Side-chain edits in a minibinder designed against a louse chemosensory protein

The target was a chemosensory protein from lice (Phthiraptera), and the sequence used may represent a single domain. Its binding site was largely helical, with aliphatic and aromatic side chains interspersed with charged and polar ones.

Target sequence: MALKDKRYLQRQLKCTLGEAPCDPVGRRLRTLAPLVVRGSCPQCTPQETRQIQKVLLHMQRNFPKEWAKIVRTYQ

Starting binder sequence: GPPPPPPISPAVLKIVLEVAIVVAAFYAKEERKKLKKPSEEVKEEIIEEALDLAEKIAEEVVEELEKEQQ

Folding the sequences together gives this model.
Amino acid sequence: MALKDKRYLQRQLKCTLGEAPCDPVGRRLRTLAPLVVRGSCPQCTPQETRQIQKVLLHMQRNFPKEWAKIVRTYQ
Amino acid sequence: GPPPPPPISPAVLKIVLEVAIVVAAFYAKEERKKLKKPSEEVKEEIIEEALDLAEKIAEEVVEELEKEQQ
């Protein structure tokens, strides 16, 4: 749903770049990117936690240069 | 047709969305830095490239998660 909403993605992207107003998602992305790249979800179930680890592994395997730079930037 | 995909919870979808946007924003910032005073047209072209990247990430990740649940 939101993942396929290109206009929503564009607004969030522009907010992160300082070119549009931010909603709560965009504000989190600007300030708490370290938590995003670690897949922080303290209220997630064990199944959800496993799925989030798969997300992070997919990024490391398929977007390694981009991911490594981002992780180093945000730790 | 194929079986319906198992549900991916809103919490996981939120992480996928945020990861896709963080990567796309970082891409756009890096590409714009390579250019000195890019025109508005070039800035928007970089946004389109970043959106394509975000969509690719989202599609690949969702596909991977749906296979894991089988």

The 70-residue binder engaged the site with two helices. Helix 1 lay against target residues including Leu29, Val36, Ile52 and Ile70, while helix 2 met others including Lys6, Leu13, His58 and Phe63. Nothing was measured experimentally, and all structures and effects on binding were computed. Each variant was made from the working design, meaning the best binder up to that point, and was compared with it.

1. Glu44→Arg, in helix 2, caused a large fall in predicted affinity. The glutamate had formed a salt bridge with target Lys14, whereas the arginine found no stable partner. Reversing the charge probably replaced an attraction to that lysine with a repulsion. The starting sequence remained the working design.

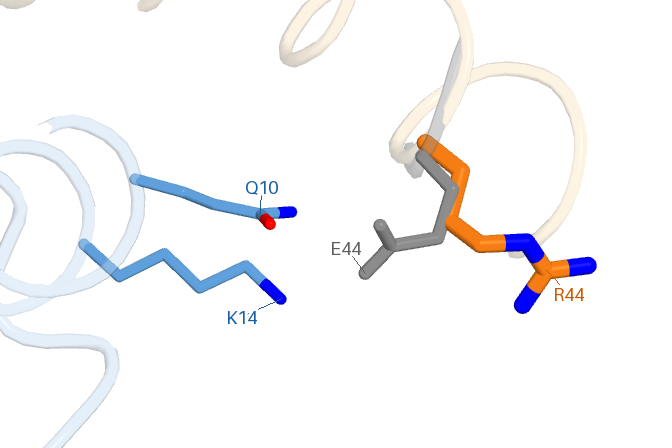
Glu44→Arg beside target Gln10 and Lys14, with the old side chain in gray, the new one in orange and target residues in blue. Only one of the repeated predictions is pictured each time, with dashes for its possible hydrogen bonds; the text counts only contacts that most of the models share.

2. Glu44→Pro in helix 2 was combined with Glu68→Trp in the C-terminal loop, and predicted affinity fell sharply. The two glutamates had paired with target Lys14 and Lys54, respectively. The variant could not be placed reliably on the target, so its contacts were unknown. Neither replacement can form a salt bridge, and proline tends to disrupt helices, but the share of each edit could not be determined. Both were discarded.

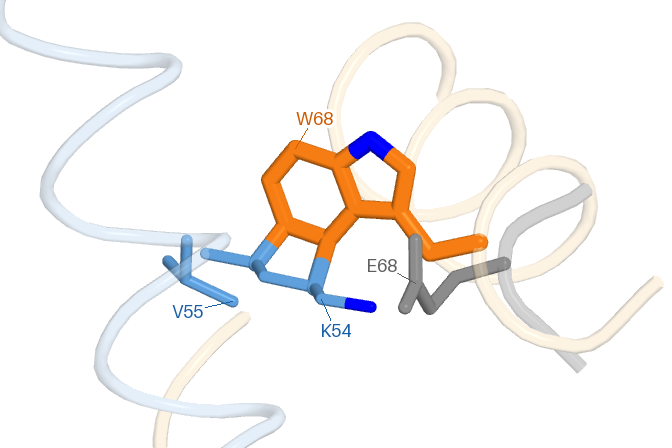
Glu68→Trp with target Lys54 and Val55.

3. With Ala24→Leu in helix 1, predicted affinity decreased greatly. The alanine had only grazed target Leu13, and the leucine variant gave no dependable model of the complex. The position may have had room for little more than a methyl group. Alanine was retained.

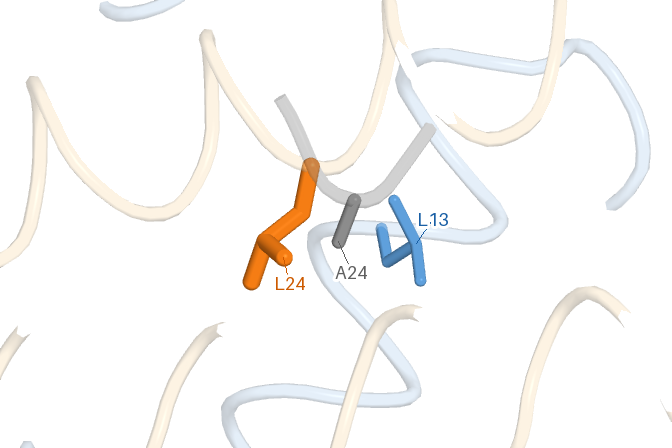
Ala24→Leu next to target Leu13.

4. Glu18→Phe and Ile21→Val were made together in helix 1, and predicted affinity rose. The glutamate had formed a salt bridge with target Arg28 while lying against Leu29 and Val36. Phenylalanine gave up Arg28, kept the other two and added target Leu32, Ala33 and Tyr74, a largely nonpolar group that plausibly suited a ring better than a carboxylate. At binder position 21, valine kept target Gln12 and exchanged Leu9 and Leu29 for Thr16. The gain could not be assigned to either edit alone, and both entered the working design.

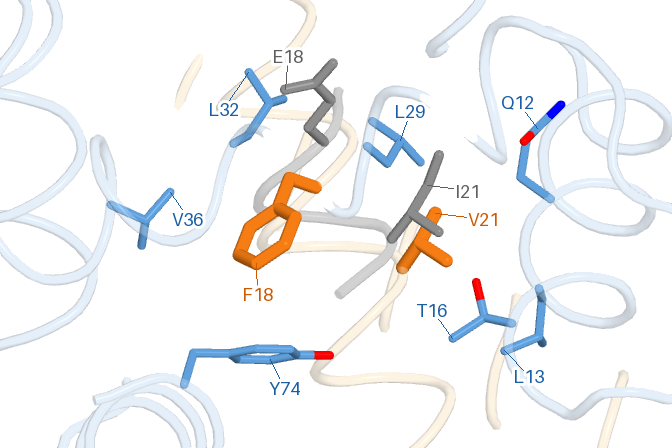
Glu18→Phe and Ile21→Val among target Gln12, Thr16, Leu29, Leu32, Val36 and Tyr74.

5. The helix 2 pair Glu60→Arg and Glu64→Asp lowered predicted affinity substantially. Binder Glu60 had hydrogen-bonded to target His58 and rested against Phe63, and arginine replaced both contacts with a hydrogen bond to target Asn62. Binder Asp64 made fuller contact with His58 than its predecessor had. Loss of the Glu60 interactions was a possible cause, although the edits were not tested separately. Neither was kept.

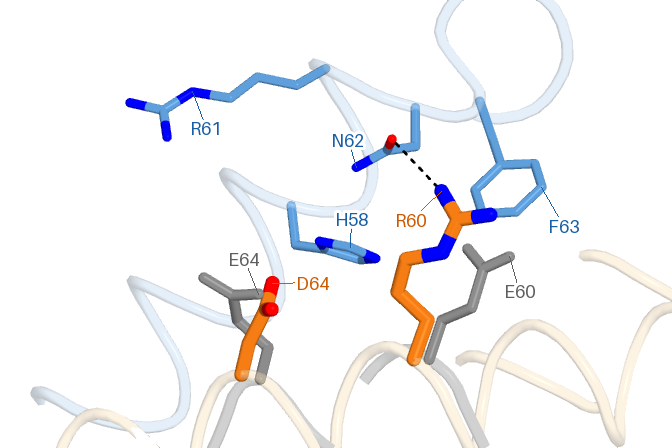
Glu60→Arg and Glu64→Asp near target His58, Arg61, Asn62 and Phe63.

6. After Ile57→Arg in helix 2, predicted affinity fell steeply. Isoleucine had sat against target Met59 and Phe63, but arginine retained only Phe63. The hydrogen bond from binder Glu60 to target His58 also disappeared, as did some helix 1 packing. A charged group was probably a poor match for this methionine and aromatic surface, and isoleucine stayed.

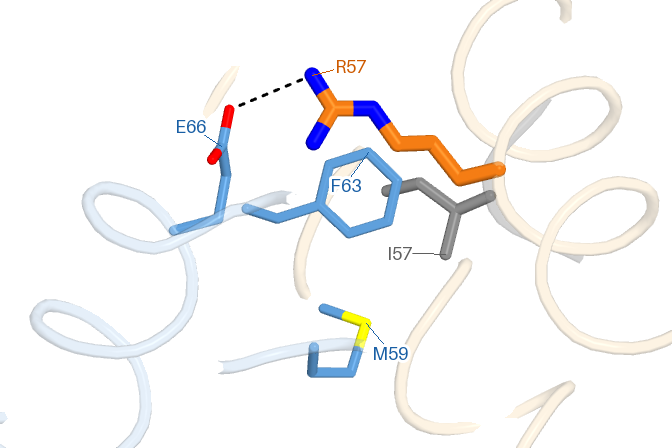
Ile57→Arg with target Met59, Phe63 and Glu66.

7. Leu17→Glu and Val21→Leu, both in helix 1, decreased predicted affinity. Glu17 preserved the contacts of leucine with target Leu3, Tyr8 and Leu29 and added a hydrogen bond to Tyr8. Binder Leu21 kept target Gln12 and reached Leu9 and Leu13 in place of Thr16. The cost of drawing a carboxylate out of water may have exceeded the value of the new bond, or the larger residue at position 21 may have fitted less well. The pair was dropped.

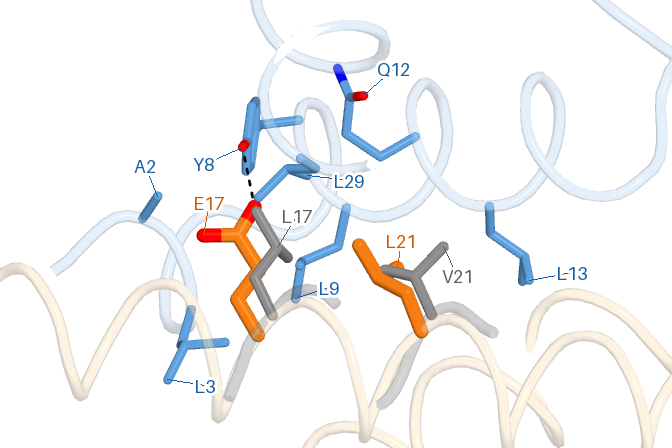
Leu17→Glu and Val21→Leu among target Leu3, Tyr8, Leu9, Gln12, Leu13 and Leu29.

8. The variant carrying Leu13→Arg and Val19→Asp in helix 1 showed a large decrease in predicted affinity. Binder Leu13 had scarcely reached target Leu3, whereas arginine lay against both Met1 and Leu3. Binder Val19 had contacted target Met59 and Ile70, and aspartate kept only Met59. A short, charged side chain facing these hydrophobic residues was a likely liability, though the arginine could also have contributed. The working design was unchanged.

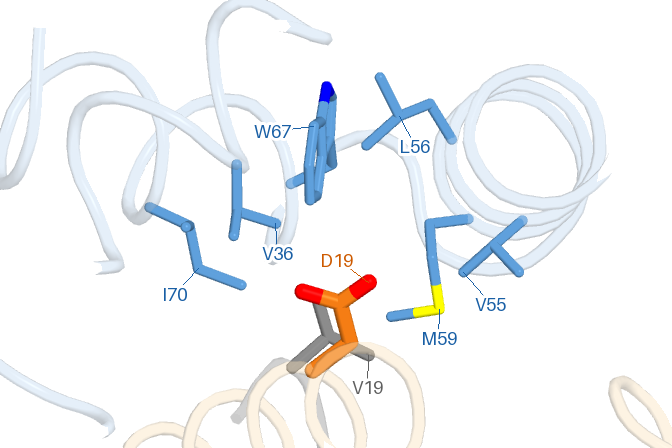
Val19→Asp with target Val36, Val55, Leu56, Met59, Trp67 and Ile70.

9. Phe18→Asn was made alone in helix 1, and predicted affinity fell. The ring had spanned target Leu29, Leu32, Ala33, Val36 and Tyr74, of which the small polar amide reached only Leu29. Binder Val22 also lost contact with Tyr74. This supported the inference that the patch favored a large hydrophobic side chain, and phenylalanine was kept.

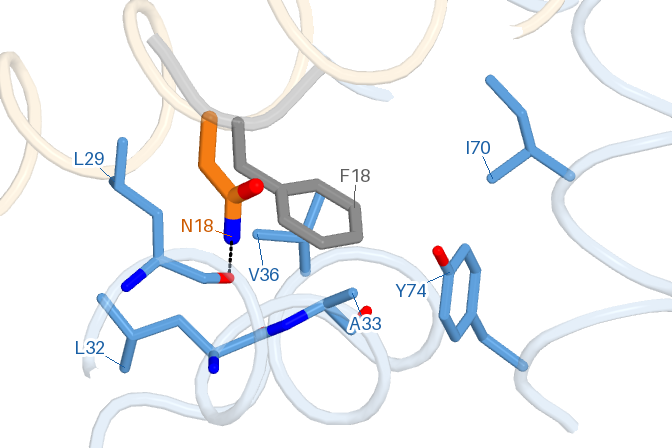
Phe18→Asn among target Leu29, Leu32, Ala33, Val36, Ile70 and Tyr74.

10. When Val12→Met and Ile15→Leu were introduced early in helix 1, predicted affinity fell markedly. The valine had contacted target Glu48 and Gln51, and the isoleucine target Leu35 and Ile52. The binding geometry of the variant was too uncertain for contacts to explain the result. Both edits preserved hydrophobicity while removing β-branching, so shape may have mattered at one or both positions. Neither was adopted.

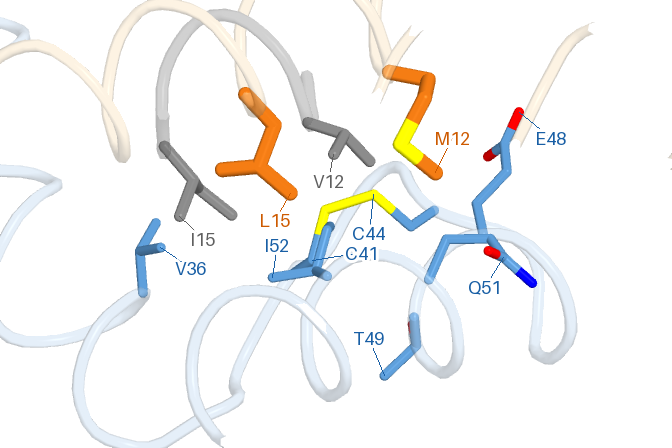
Val12→Met and Ile15→Leu near target Val36, Cys44, Glu48, Gln51 and Ile52.

11. Leu51→Tyr, in helix 2, reduced predicted affinity. Leucine had touched target Lys6, Leu9, Gln10 and Leu13, and tyrosine kept all but Leu13. Nearby, binder Glu48 gained a hydrogen bond to target Gln10, while binder Asp52 lost its salt bridge with target Lys6. The bulky ring may have disturbed the arrangement around that lysine. The edit was not carried forward.

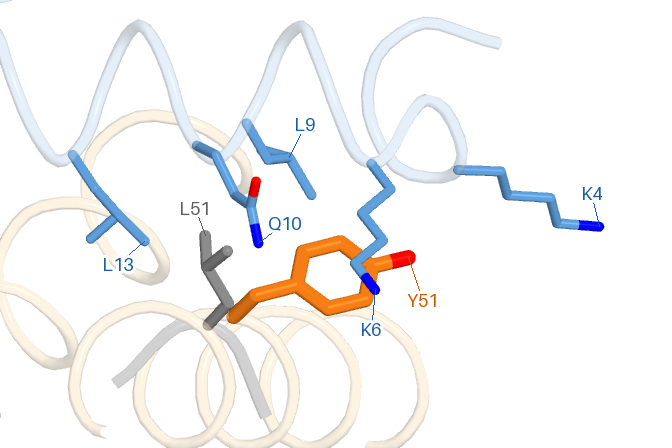
Leu51→Tyr with target Lys4, Lys6, Leu9, Gln10 and Leu13.

12. Val23→Tyr in helix 1 and Glu60→Tyr in helix 2 together produced a steep decrease in predicted affinity. The valine had lain against target Glu66 and Ile70, and the glutamate had engaged target His58 and Phe63. No trustworthy bound arrangement emerged, so crowding by the rings and loss of the His58 hydrogen bond remained conjectures. Both edits were set aside.

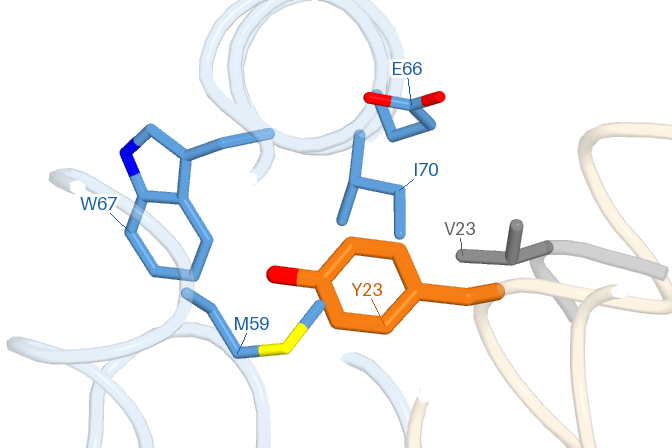
Val23→Tyr near target Met59, Glu66, Trp67 and Ile70.

13. With Leu51→Ile in helix 2, predicted affinity decreased. Isoleucine held target Lys6 and Gln10 but no longer reached Leu9 or Leu13. Binder Ala24 also lost target Leu13, and binder Glu48 lost a salt bridge with target Lys6. Because the two residues are isomers, the result suggested sensitivity to shape, but the contacts did not establish a cause. The working design kept leucine.

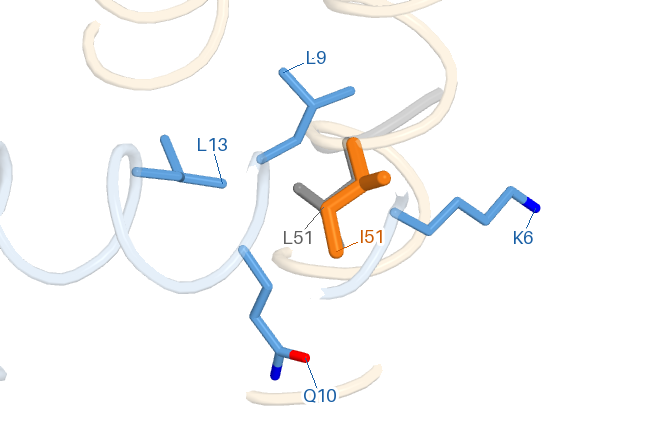
Leu51→Ile beside target Lys6, Leu9, Gln10 and Leu13.

14. Ile47→Tyr was paired with Val62→Ile in helix 2, and predicted affinity fell. Tyrosine retained target Gln10, Leu13 and Lys14, added Leu17 and hydrogen-bonded to the Gln10 backbone. Binder Ile62 firmed up a marginal contact with target Leu3. Elsewhere, binder Ala24 and Glu60 lost their packing against target Leu13 and Phe63, respectively. The local gains did not account for the outcome, although the larger side chains may have shifted the fit. Neither was retained.

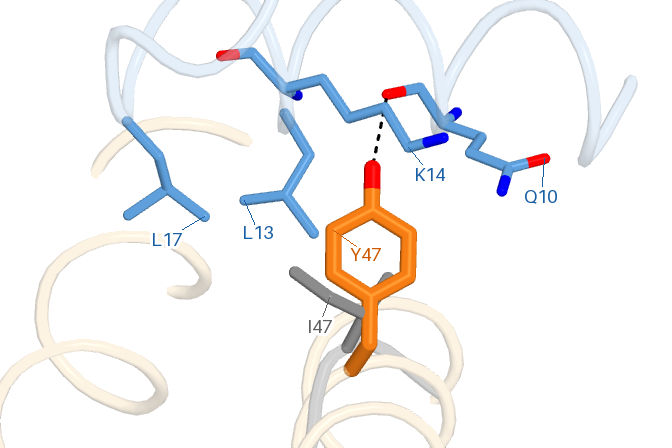
Ile47→Tyr with target Gln10, Leu13, Lys14 and Leu17.

15. Ala11→Phe, near the start of helix 1, increased predicted affinity. Alanine had made only a glancing contact with target Glu48, whereas phenylalanine reached target Leu32, Leu35, Cys44 and Ile52. The ring probably covered hydrophobic surface that a methyl group could not reach. A close approach between the positive charges of binder Lys14 and target Arg28 also disappeared, which may have helped. Phe11 joined the working design.

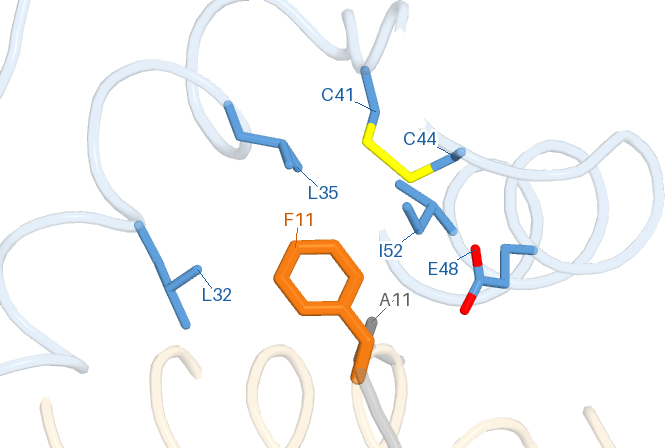
Ala11→Phe among target Leu32, Leu35, Cys41, Cys44, Glu48 and Ile52.

16. Ala50→Asp in helix 2, together with Gln69→Asn in the C-terminal loop, lowered predicted affinity greatly. The alanine had just brushed target Leu13, and the glutamine had no persistent target contact. The placement of the variant was unreliable. Aspartate forms helices less readily than alanine and would bring a charge near a leucine, making it the more plausible cause, though it was not tested alone. Both edits were rejected.

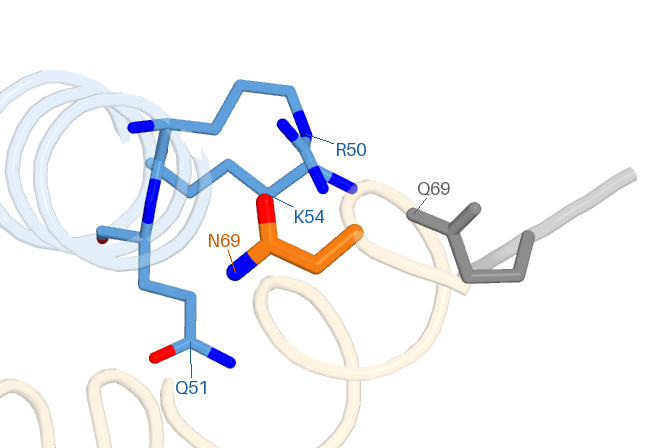
Gln69→Asn near target Arg50, Gln51 and Lys54, with the variant superimposed on the pose of the earlier design.

17. Ala25→Ser in helix 1 was combined with Leu51→Val in helix 2, and predicted affinity rose. Serine kept target Leu17 but lost Thr16, while valine kept target Lys6 and Gln10 but lost Leu9 and Leu13. Binder Ile15 moved from target Ile52 to Leu32 and Val36, and binder Glu44 gained a hydrogen bond to target Gln10. Isoleucine at position 51 had shown the same contacts as valine with the opposite outcome, so those contacts did not explain the gain. A small resettling of the helices was possible, but neither edit could be credited alone. Both were kept.

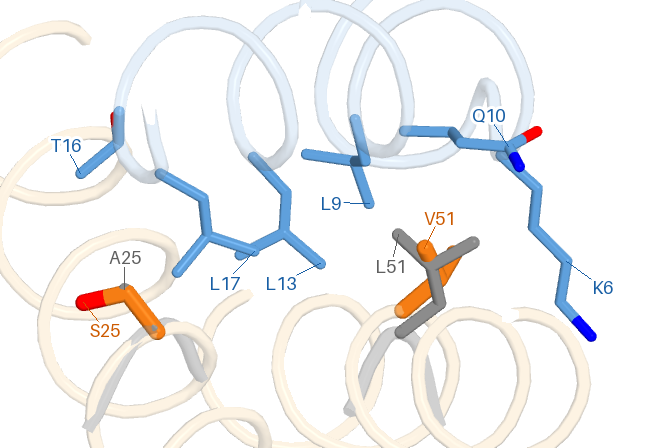
Ala25→Ser and Leu51→Val with target Lys6, Leu9, Gln10, Leu13, Thr16 and Leu17.

Variant 17 was the best design overall, with a predicted affinity far above that of the start and a confidently modelled interface. It carried Ala11→Phe, Glu18→Phe, Ile21→Val, Ala25→Ser and Leu51→Val.

Final binder sequence: GPPPPPPISPFVLKIVLFVAVVVASFYAKEERKKLKKPSEEVKEEIIEEAVDLAEKIAEEVVEELEKEQQ

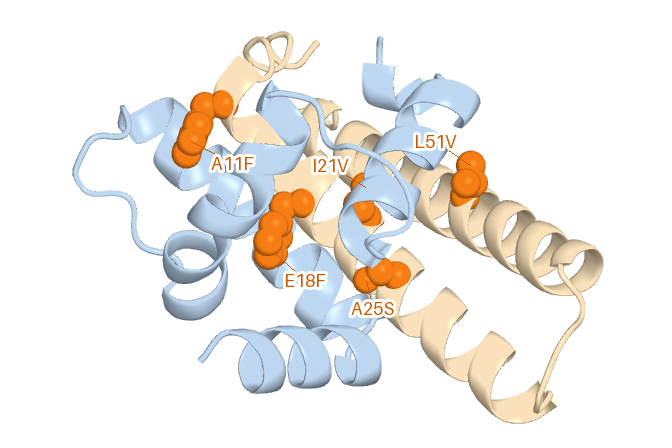
The final complex, with the target in pale blue, the binder in pale orange and side chains that differ from the start as orange spheres.

The predictions favored large hydrophobic side chains at binder positions 11 and 18, where phenylalanines together covered target Leu29, Leu32, Leu35, Val36, Ile52 and Tyr74. They also favored keeping aliphatic residues along the interface, most clearly binder Ile57 against target Met59 and Phe63. Paired edits suggested the same for binder Val12, Ile15, Leu17, Val19, Val23 and Ile47. Among polar contacts, the preference was for binder Glu44 opposite target Lys14 and, less certainly, binder Glu60 beside target His58. Binder Val21, Ser25 and Val51 were favored only in the combinations tested, and leucine outperformed both tyrosine and isoleucine at position 51.

The predictions disfavored a positive charge at binder position 44, charged or small polar groups facing the main hydrophobic patches, and a leucine in place of the small Ala24. Added bulk was favored where it met open nonpolar surface, while extra contacts or hydrogen bonds did not by themselves ensure higher predicted affinity.